Nanobody design against a Nocardiopsis DUF1850 domain-containing protein

Target, the DUF1850 domain-containing protein from Nocardiopsis: MATVPALRVIDDGTVIGHLPLAEGETLTVAYVHSIDGLPIEEDLTVRDGRLVAESTRSVQYGAGMGQIPGEGEARADGEWWVVDAMDRDVGAEMVLRPGSAAVDHRLRTSDAEVRLSPCLTAHRVVVAPVRVSTLQSLLGRAPRPEC

Starting nanobody, numbered sequentially along its chain: QVQLVESGGGLVQAGGSLRLSCAVSGRTFSLHITGWFRQAPGKEREFVATIRRLNGRSLYADSVKGRFTISRDTAKNMVFLQMNSLKIEDTALYYCAVTQLFSLPDIELPADYDYWGQGTQVTVSS

Predicted starting complex, target first:
Amino acid sequence: MATVPALRVIDDGTVIGHLPLAEGETLTVAYVHSIDGLPIEEDLTVRDGRLVAESTRSVQYGAGMGQIPGEGEARADGEWWVVDAMDRDVGAEMVLRPGSAAVDHRLRTSDAEVRLSPCLTAHRVVVAPVRVSTLQSLLGRAPRPEC
Amino acid sequence: QVQLVESGGGLVQAGGSLRLSCAVSGRTFSLHITGWFRQAPGKEREFVATIRRLNGRSLYADSVKGRFTISRDTAKNMVFLQMNSLKIEDTALYYCAVTQLFSLPDIELPADYDYWGQGTQVTVSS
């Protein structure tokens, strides 16, 4: 049976949908950090059934803050401080606890964006790479958090 | 199977410095954020600083900004808190903590952290 890659999204133990994610495509976790109020985006890919963090970016300090070295290649990109080429194993799943509407946790792929915070604030949300049948992919449901 | 051990506390005069260490052992690939918290007698545990393991991004409570620096050594699974210009108000039991959450709703809330050390005492005298 043919299978295609996807991200299974689980809300407090209940599968709420799948996001398609082709080989080589990027999942972005995006939010506004609660302490400093600044946007953060972190990019992941899937390799061999595991999530791998590839880059992170955030709005950074002005000239007086100096560099904050990461494990990867750090650079400025406009107002963003970007760390690329991180190649860091996250595991067979990642777990999030979405913040309030002000934090606005989102999952983004090239084709879709799922807002977690409006309905899943403080829930335990698990994102796991899986392979689903082609039929499941055609008939399956994207995550649609409701409240 | 995740253990955290703090060290480096002690007695120091106001204006002095101390460096705290947190050694993390066990399976660390799923531990994404390390925080330092402190608790003075009769008070609730309060947030001091965090560092993200993946990229070293650090955040600080307003009360310690400019005086404290959090850092990490990922090869040794260690996190450090350099405390400079210490004040009497910094006297507390200092804890390190880690979370399995990839991102947190509120970094300053102790409830979001899964594993805690036993604490190391910092006492600042006048």
């Amino acid at each position: 049976m043919a299978t295609v890659p996807a991200l299974r999204v689980i809300d407090d133990g209940t599968v709420i949908g799948h996001l398609p994610l082709a080989e080589g495509e990027t999942l972005t976790v995006a939010y506004v950090h609660s302490i400093d109020g600044l946007p953060i985006e972190e990019d992941l890919t899937v390799r061999d059934g595991r999530l791998v963090a590839e880059s992170t970016r955030s709005v950074q300090y002005g000239a007086g803050m100096g560099q904050i070295p990461g494990e990867g290649e750090a650079r400025a990109d406009g107002e963003w401080w970007v760390v690329d080429a991180m190649d860091r194993d996250v595991g067979a799943e990642m777990v999030l606890r979405p913040g309030s509407a002000a934090v606005d946790h989102r999952l983004r792929t090239s084709d879709a964006e799922v807002r977690l915070s409006p309905c899943l604030t403080a829930h335990r949300v698990v994102v796991a790479p899986v392979r689903v049948s082609t039929l499941q992919s055609l008939l399956g449901r994207a995550p649609r958090p409701e409240c | 199977q995740v253990q955290l051990v703090e060290s480096g506390g002690g007695l120091v005069q106001a204006g002095g410095s101390l460096r705290l260490s947190c050694a993390v052992s066990g399976r660390t690939f799923s531990l994404h954020i390390t925080g330092w918290f402190r608790q003075a007698p009769g008070k609730e545990r309060e947030f001091v600083a965090t560092i993200r393991r993946l990229n070293g991004r650090s955040l600080y409570a307003d009360s310690v900004k400019g005086r404290f620096t959090i850092s990490r050594d990922t090869a040794k699974n260690m996190v450090f808190l350099q405390m400079n210009s210490l004040k009497i108000e910094d006297t507390a039991l200092y804890y390190c903590a880690v979370t399995q959450l990839f991102s947190l709703p509120d970094i300053e809330l102790p409830a979001d952290y899964d594993y805690w050390g036993q604490g190391t005492q910092v006492t600042v005298s006048s």

Every structure and binding outcome here is a computed prediction, and nothing has been measured.

The first design, R53->Y in the binder's CDR2, is a poorer predicted binder than the start. R53 lies against target R88, so tyrosine should relieve a repulsion between positive charges. Yet the new complex cannot be modelled reliably, and the contacts leave the loss unexplained.

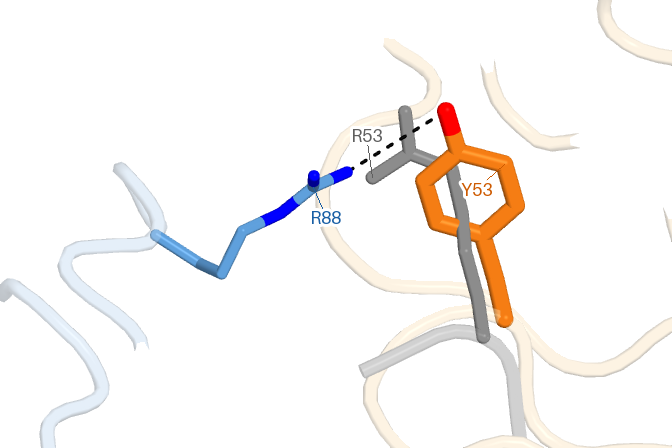
R53->Y beside target R88, with the old side chain gray, the new one orange and target residues blue. Each close-up shows one of several predicted models, with close polar atoms joined by dashes; the text counts only contacts that most of the models share.

With R52->Y/S103->A/P105->V, predicted affinity decreases sharply. In the starting binder, R52 of CDR2 forms a salt bridge with target E42. In CDR3, S103 hydrogen-bonds to target H105, and the backbone of P105 to target S34. Tyrosine lacks the charge and alanine the hydroxyl, but no dependable pose emerges, and the three effects cannot be separated.

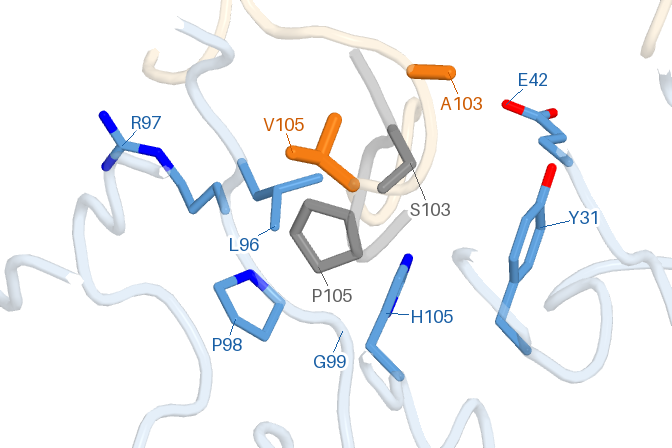
P105->V and S103->A near target Y31, E42, R97 and H105.

S30->T/S103->G/I107->T is predicted to be strongly deleterious. Binder S30, in CDR1, only grazes target V90, whereas S103 meets target Y31 and H105, and I107 rests on target H33 and I35. Glycine removes a side chain and threonine makes a hydrophobic contact more polar. Either could matter, though the binder's placement is too uncertain to tell.

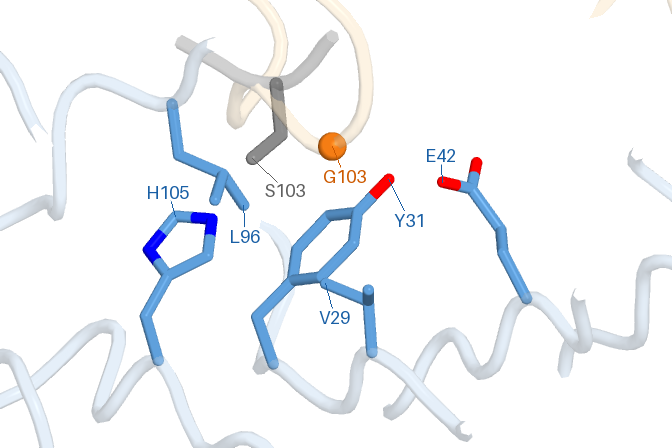
S103->G with target Y31, E42 and H105.

Predicted binding is greatly reduced by R53->P/L104->K, again without a trustworthy pose. Proline would restrict the CDR2 backbone beside target R88. Binder L104 brushes target R97, so lysine might bring like charges together. Both explanations are conjecture.

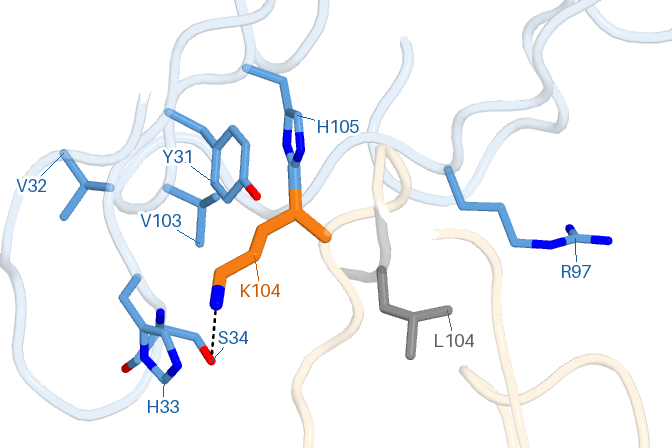
L104->K near target Y31, H33 and R97.

F29->S/N55->D/R57->W gives a better predicted binder and becomes the best design so far. Binder position 29 loses its contact with target G91, and position 55 trades a hydrogen bond to target T56 for contact with target M86. Binder W57 gives up the arginine's salt bridge to target D36 and hydrogen bond to target S58, but stays against target I40, a suitable partner for an aromatic ring. The binder shifts, and its L104 and P105 gain backbone hydrogen bonds to target H33 and S34. This new seating may explain the gain, which cannot be assigned to one replacement.

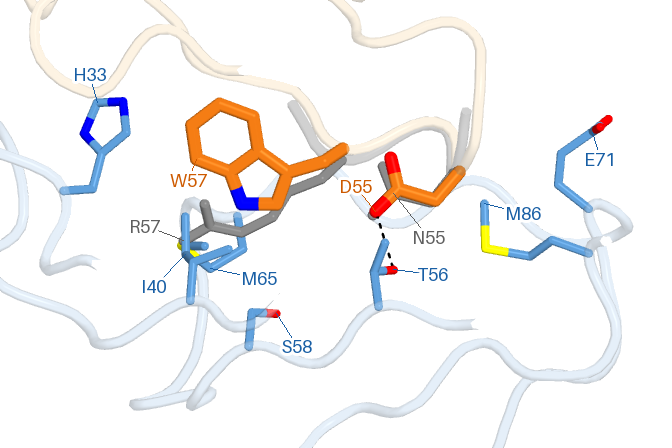
R57->W and N55->D with target I40, T56, S58 and M86.

On this new background, R52->N is predicted to be severely damaging, and no reliable pose is found. Asparagine is short and neutral, so it cannot reproduce the salt bridge to target E42. As the only change, it points to R52 as an anchor.

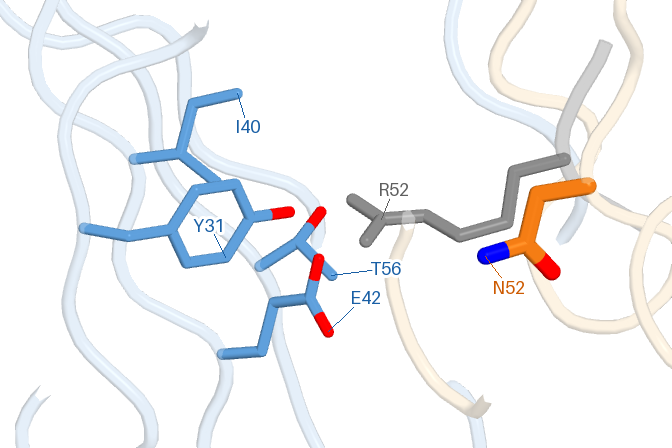
R52->N with target Y31, I40 and E42.

S30->T/S103->Y makes a much poorer predicted binder. Neither residue at binder position 30 holds a steady contact. Y103 keeps the serine's contact with target Y31, reaches target V29 and M94, and hydrogen-bonds to target E42. However, the newly gained backbone bonds of binder L104 and P105 disappear. The ring may win its contacts by displacing the rest of CDR3.

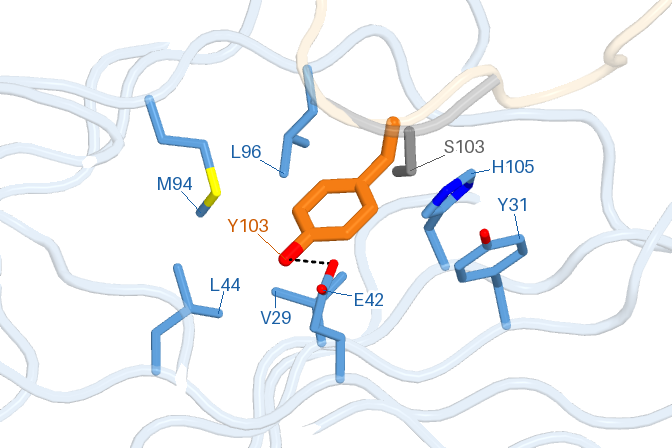
S103->Y among target V29, Y31, E42 and M94.

Predicted affinity decreases steeply with D55->E/S58->L/L101->I. Binder L58 settles against target I68, which the serine only skimmed, and I101 keeps the leucine's contacts with target V95, L96 and R97. The longer E55 leaves target M86 for T56 and brings its negative charge near target E42. That repulsion may contribute, as may the loss of the salt bridge from binder R72 to target E71 and of the bond from binder L104 to target H33.

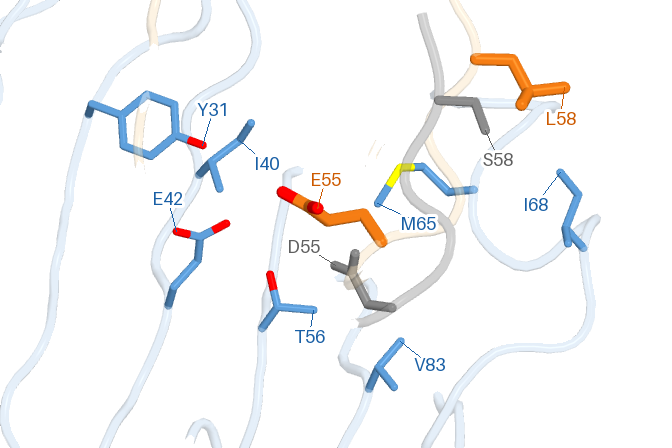
D55->E and S58->L with target E42, T56 and I68.

R52->L/F102->L/E108->F is predicted to be highly deleterious and yields no credible pose. Binder F102, in CDR3, fits against target E42, L44, V90 and M94, a largely hydrophobic patch that leucine would probably fill less well. Binder E108 has no lasting contact. Losing the R52 salt bridge could account for the result alone, so little is learned about the other two positions.

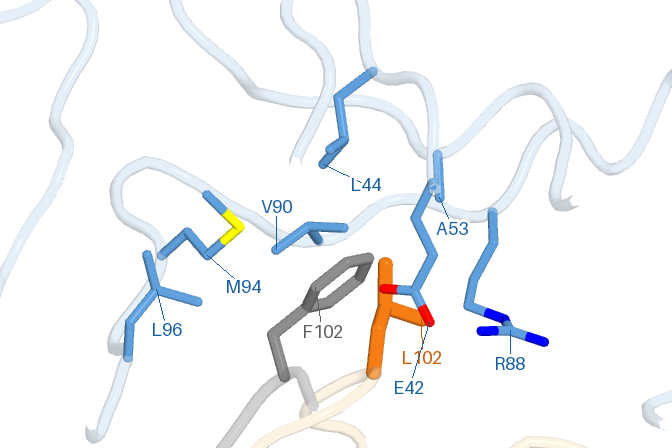
F102->L with target E42, L44, V90 and M94.

For R52->N/S58->T, predicted binding is markedly reduced. Binder T58 gains a hydrogen bond to the backbone of target G64, but N52 makes no stable contact. Binder D55 now sits near target E42, and backbone bonds from CDR3 to target H33 and S34 are lost. The arginine may therefore help offset the two acids as well as anchor the loop.

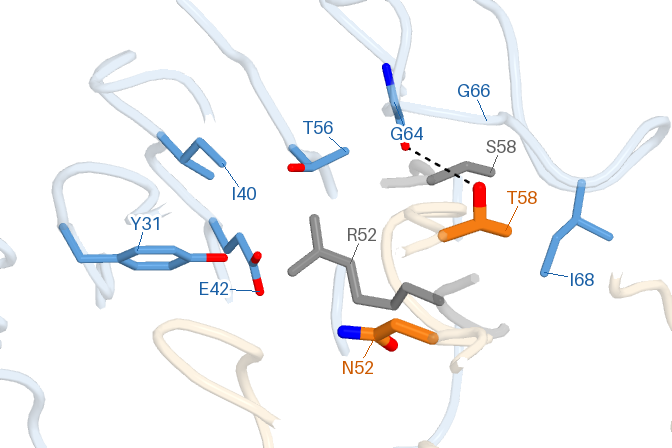
S58->T and R52->N with target E42, G64 and I68.

P105->W is a poorer predicted binder than the best design so far. Tryptophan still touches target Y31 and V103, but loses the proline's contact with target H105 and its backbone bonds to target S34. Binder L104 also lets go of target H33. The bulky ring seems to offer nothing in return.

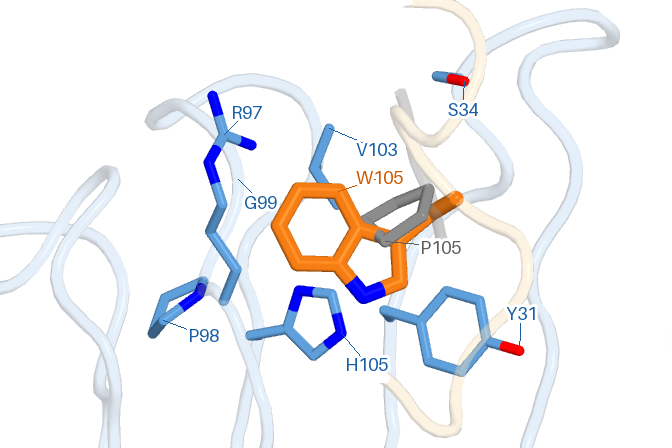
P105->W with target Y31, S34, V103 and H105.

With R52->K, predicted affinity decreases. Lysine retains the salt bridge to target E42, although the bond from binder L104 to target H33 is lost. The penalty is milder than for asparagine, suggesting that charge supplies part of what is needed and that arginine's reach and flat, hydrogen-bonding tip supply the rest.

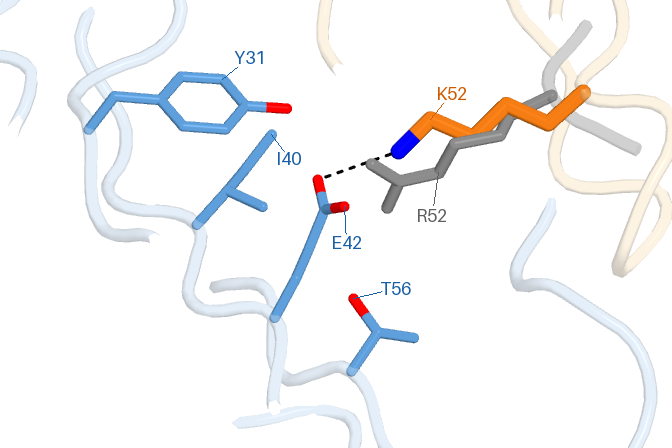
R52->K with target Y31, I40 and E42.

W57->L/P105->Q/D112->Y is predicted to be roughly neutral and is not carried forward. Binder L57 keeps the contact with target I40 and adds target S58 and M65, while Q105 maintains hydrogen bonding to target S34. In CDR3, Y112 still lies against target R97 but without the aspartate's salt bridge. The pose shifts, and binder L104 gains a backbone bond to target Y31, so gains and losses may be cancelling.

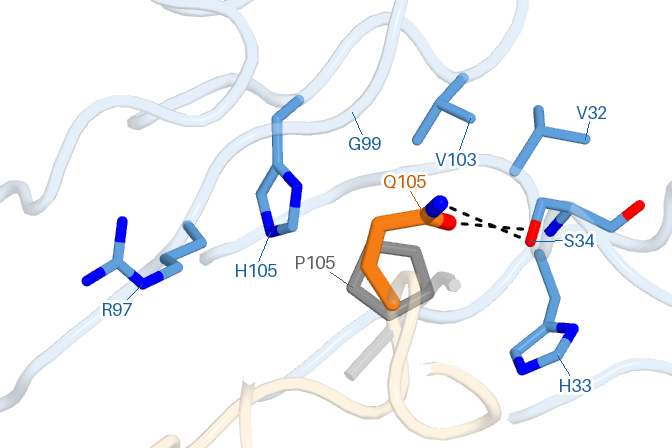
P105->Q with target S34, G99, V103 and H105.

L59->F/L101->F is predicted to be damaging. Each phenylalanine inherits the leucine's partners: target H33 and I35 for binder position 59, and target V95, L96 and R97 for position 101. Meanwhile, binder H32 loses target V90 and L104 loses its bond to target H33. The extra bulk may disturb neighbouring contacts without reaching anything new.

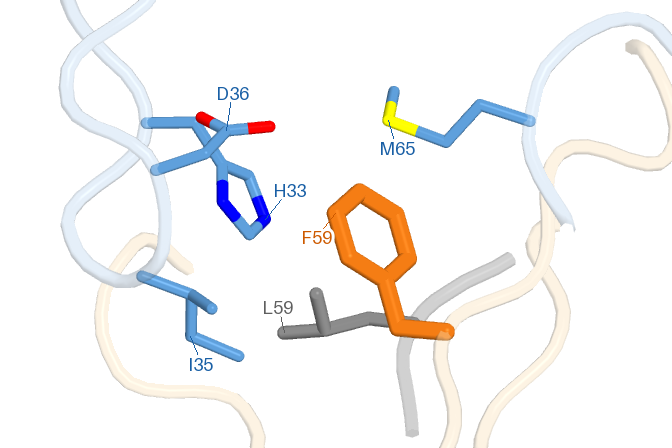
L59->F beside target H33 and I35.

Predicted binding is improved by P105->V, which makes the new best design so far. Like tryptophan, valine touches target Y31 and V103 and forfeits the bonds to target S34. The difference lies in its neighbours: binder S103 gains a hydrogen bond to target E42, and L104 exchanges its backbone bond to target H33 for one to Y31, against which it also nestles. A compact residue without proline's ring plausibly lets CDR3 settle along this strand. Valine also appeared in the second design, whose loss now seems more likely to stem from the other replacements.

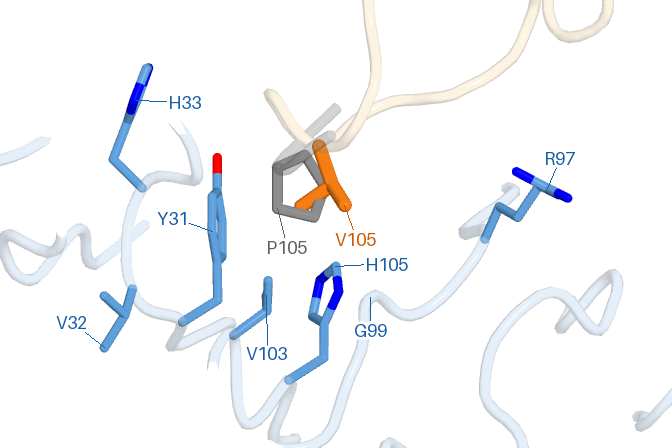
P105->V with target Y31, H33, V103 and H105.

S58->K/S103->Y is predicted to be very damaging. Binder K58 forms a backbone hydrogen bond with target I68, and Y103 spreads over target V29, Y31, E42, M94 and L96. But the serine's hydrogen bonds to target E42 and H105 vanish, binder F102 loses contact with target E42, and binder D55 loses the bond it had formed to target T56. Both designs containing Y103 fare badly, which suggests crowding, although neither tests it alone.

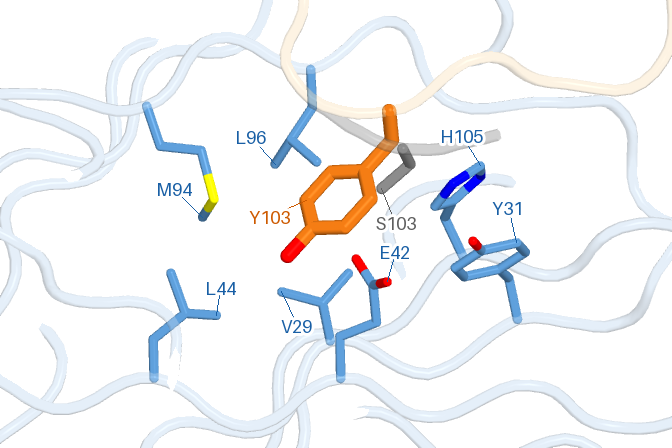
S103->Y with target V29, Y31, E42, M94 and L96.

With A111->E/D112->N in CDR3, predicted affinity increases, and this becomes the best design so far. Binder N112 replaces a salt bridge to target R97 with a hydrogen bond. E111 comes just within reach of the same arginine, where alanine had no steady contact. Moving the negative charge along by one residue may suit R97, but such modest changes do not clearly explain the gain.

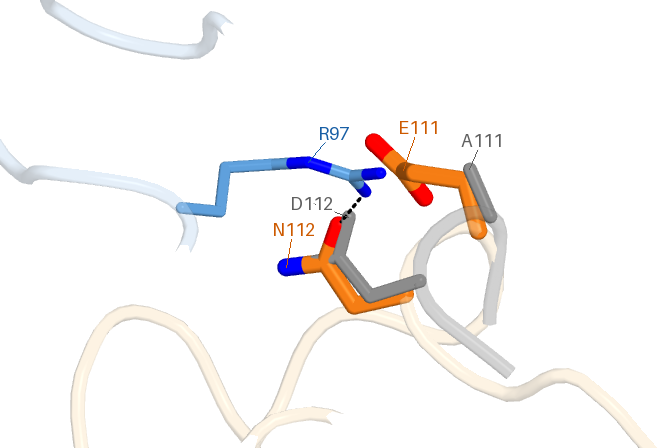
D112->N and A111->E beside target R97.

D55->N/V105->P, which restores two starting residues, gives a far poorer predicted binder. Binder D55 hydrogen-bonds to target T56 and touches target V83, whereas N55 makes only glancing contacts. Proline recovers its backbone bonds to target S34, but the pose shifts, and binder H32 and W57 lose target V90 and H33 respectively. The result agrees with the earlier preference for valine, although the share due to N55 is unknown.

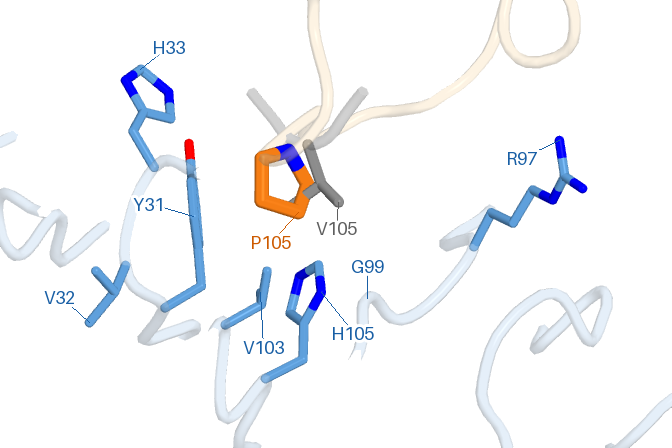
V105->P with target Y31, H33, V103 and H105.

The best design overall carries F29->S/N55->D/R57->W/P105->V/A111->E/D112->N. It is a much better predicted binder than the start, and its interface is modelled with confidence.

Final sequence: QVQLVESGGGLVQAGGSLRLSCAVSGRTSSLHITGWFRQAPGKEREFVATIRRLDGWSLYADSVKGRFTISRDTAKNMVFLQMNSLKIEDTALYYCAVTQLFSLVDIELPENYDYWGQGTQVTVSS

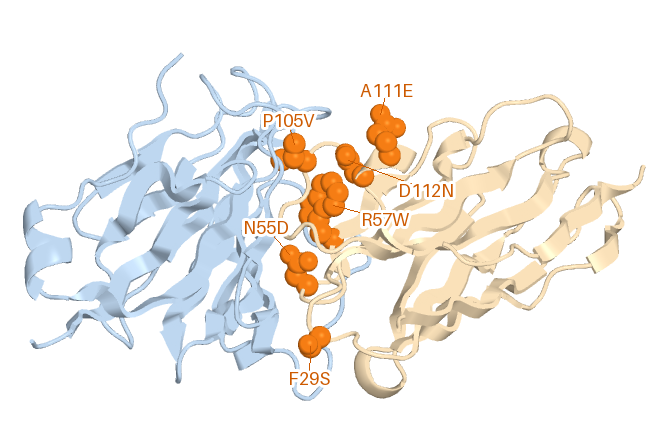
The whole final complex, with the target pale blue, the binder pale orange and side chains that differ from the start as orange spheres.

The predictions favor an interface carried by CDR2 and CDR3. The clearest requirement is arginine at binder position 52, paired with target E42, where even lysine falls short. Nearby, the favored binder has D55 bonded to target T56, a hydrophobic residue at 57 against target I40, and leucines at 54 and 59 against target M86 and I35. R53 is worth keeping despite the like charge of target R88.

In CDR3, the predictions favor L101 along target V95 to R97, and F102 in the patch formed by target L44, V90 and M94, with its backbone bonded to target V95. They also favor a small hydroxyl-bearing residue at 103 for target E42 and H105, backbone bonds from L104 to target Y31 and H33, compact valine at 105, and the pair E111 and N112 near target R97. Single replacements argue against removing the charge at 52, tyrosine at 53 and tryptophan at 105. Combined replacements warn, less firmly, against rings at 59, 101 and 103 and a longer acid at 55. On this target, extra contacts are seldom predicted to help when they cost the hydrogen bonds that seat CDR3.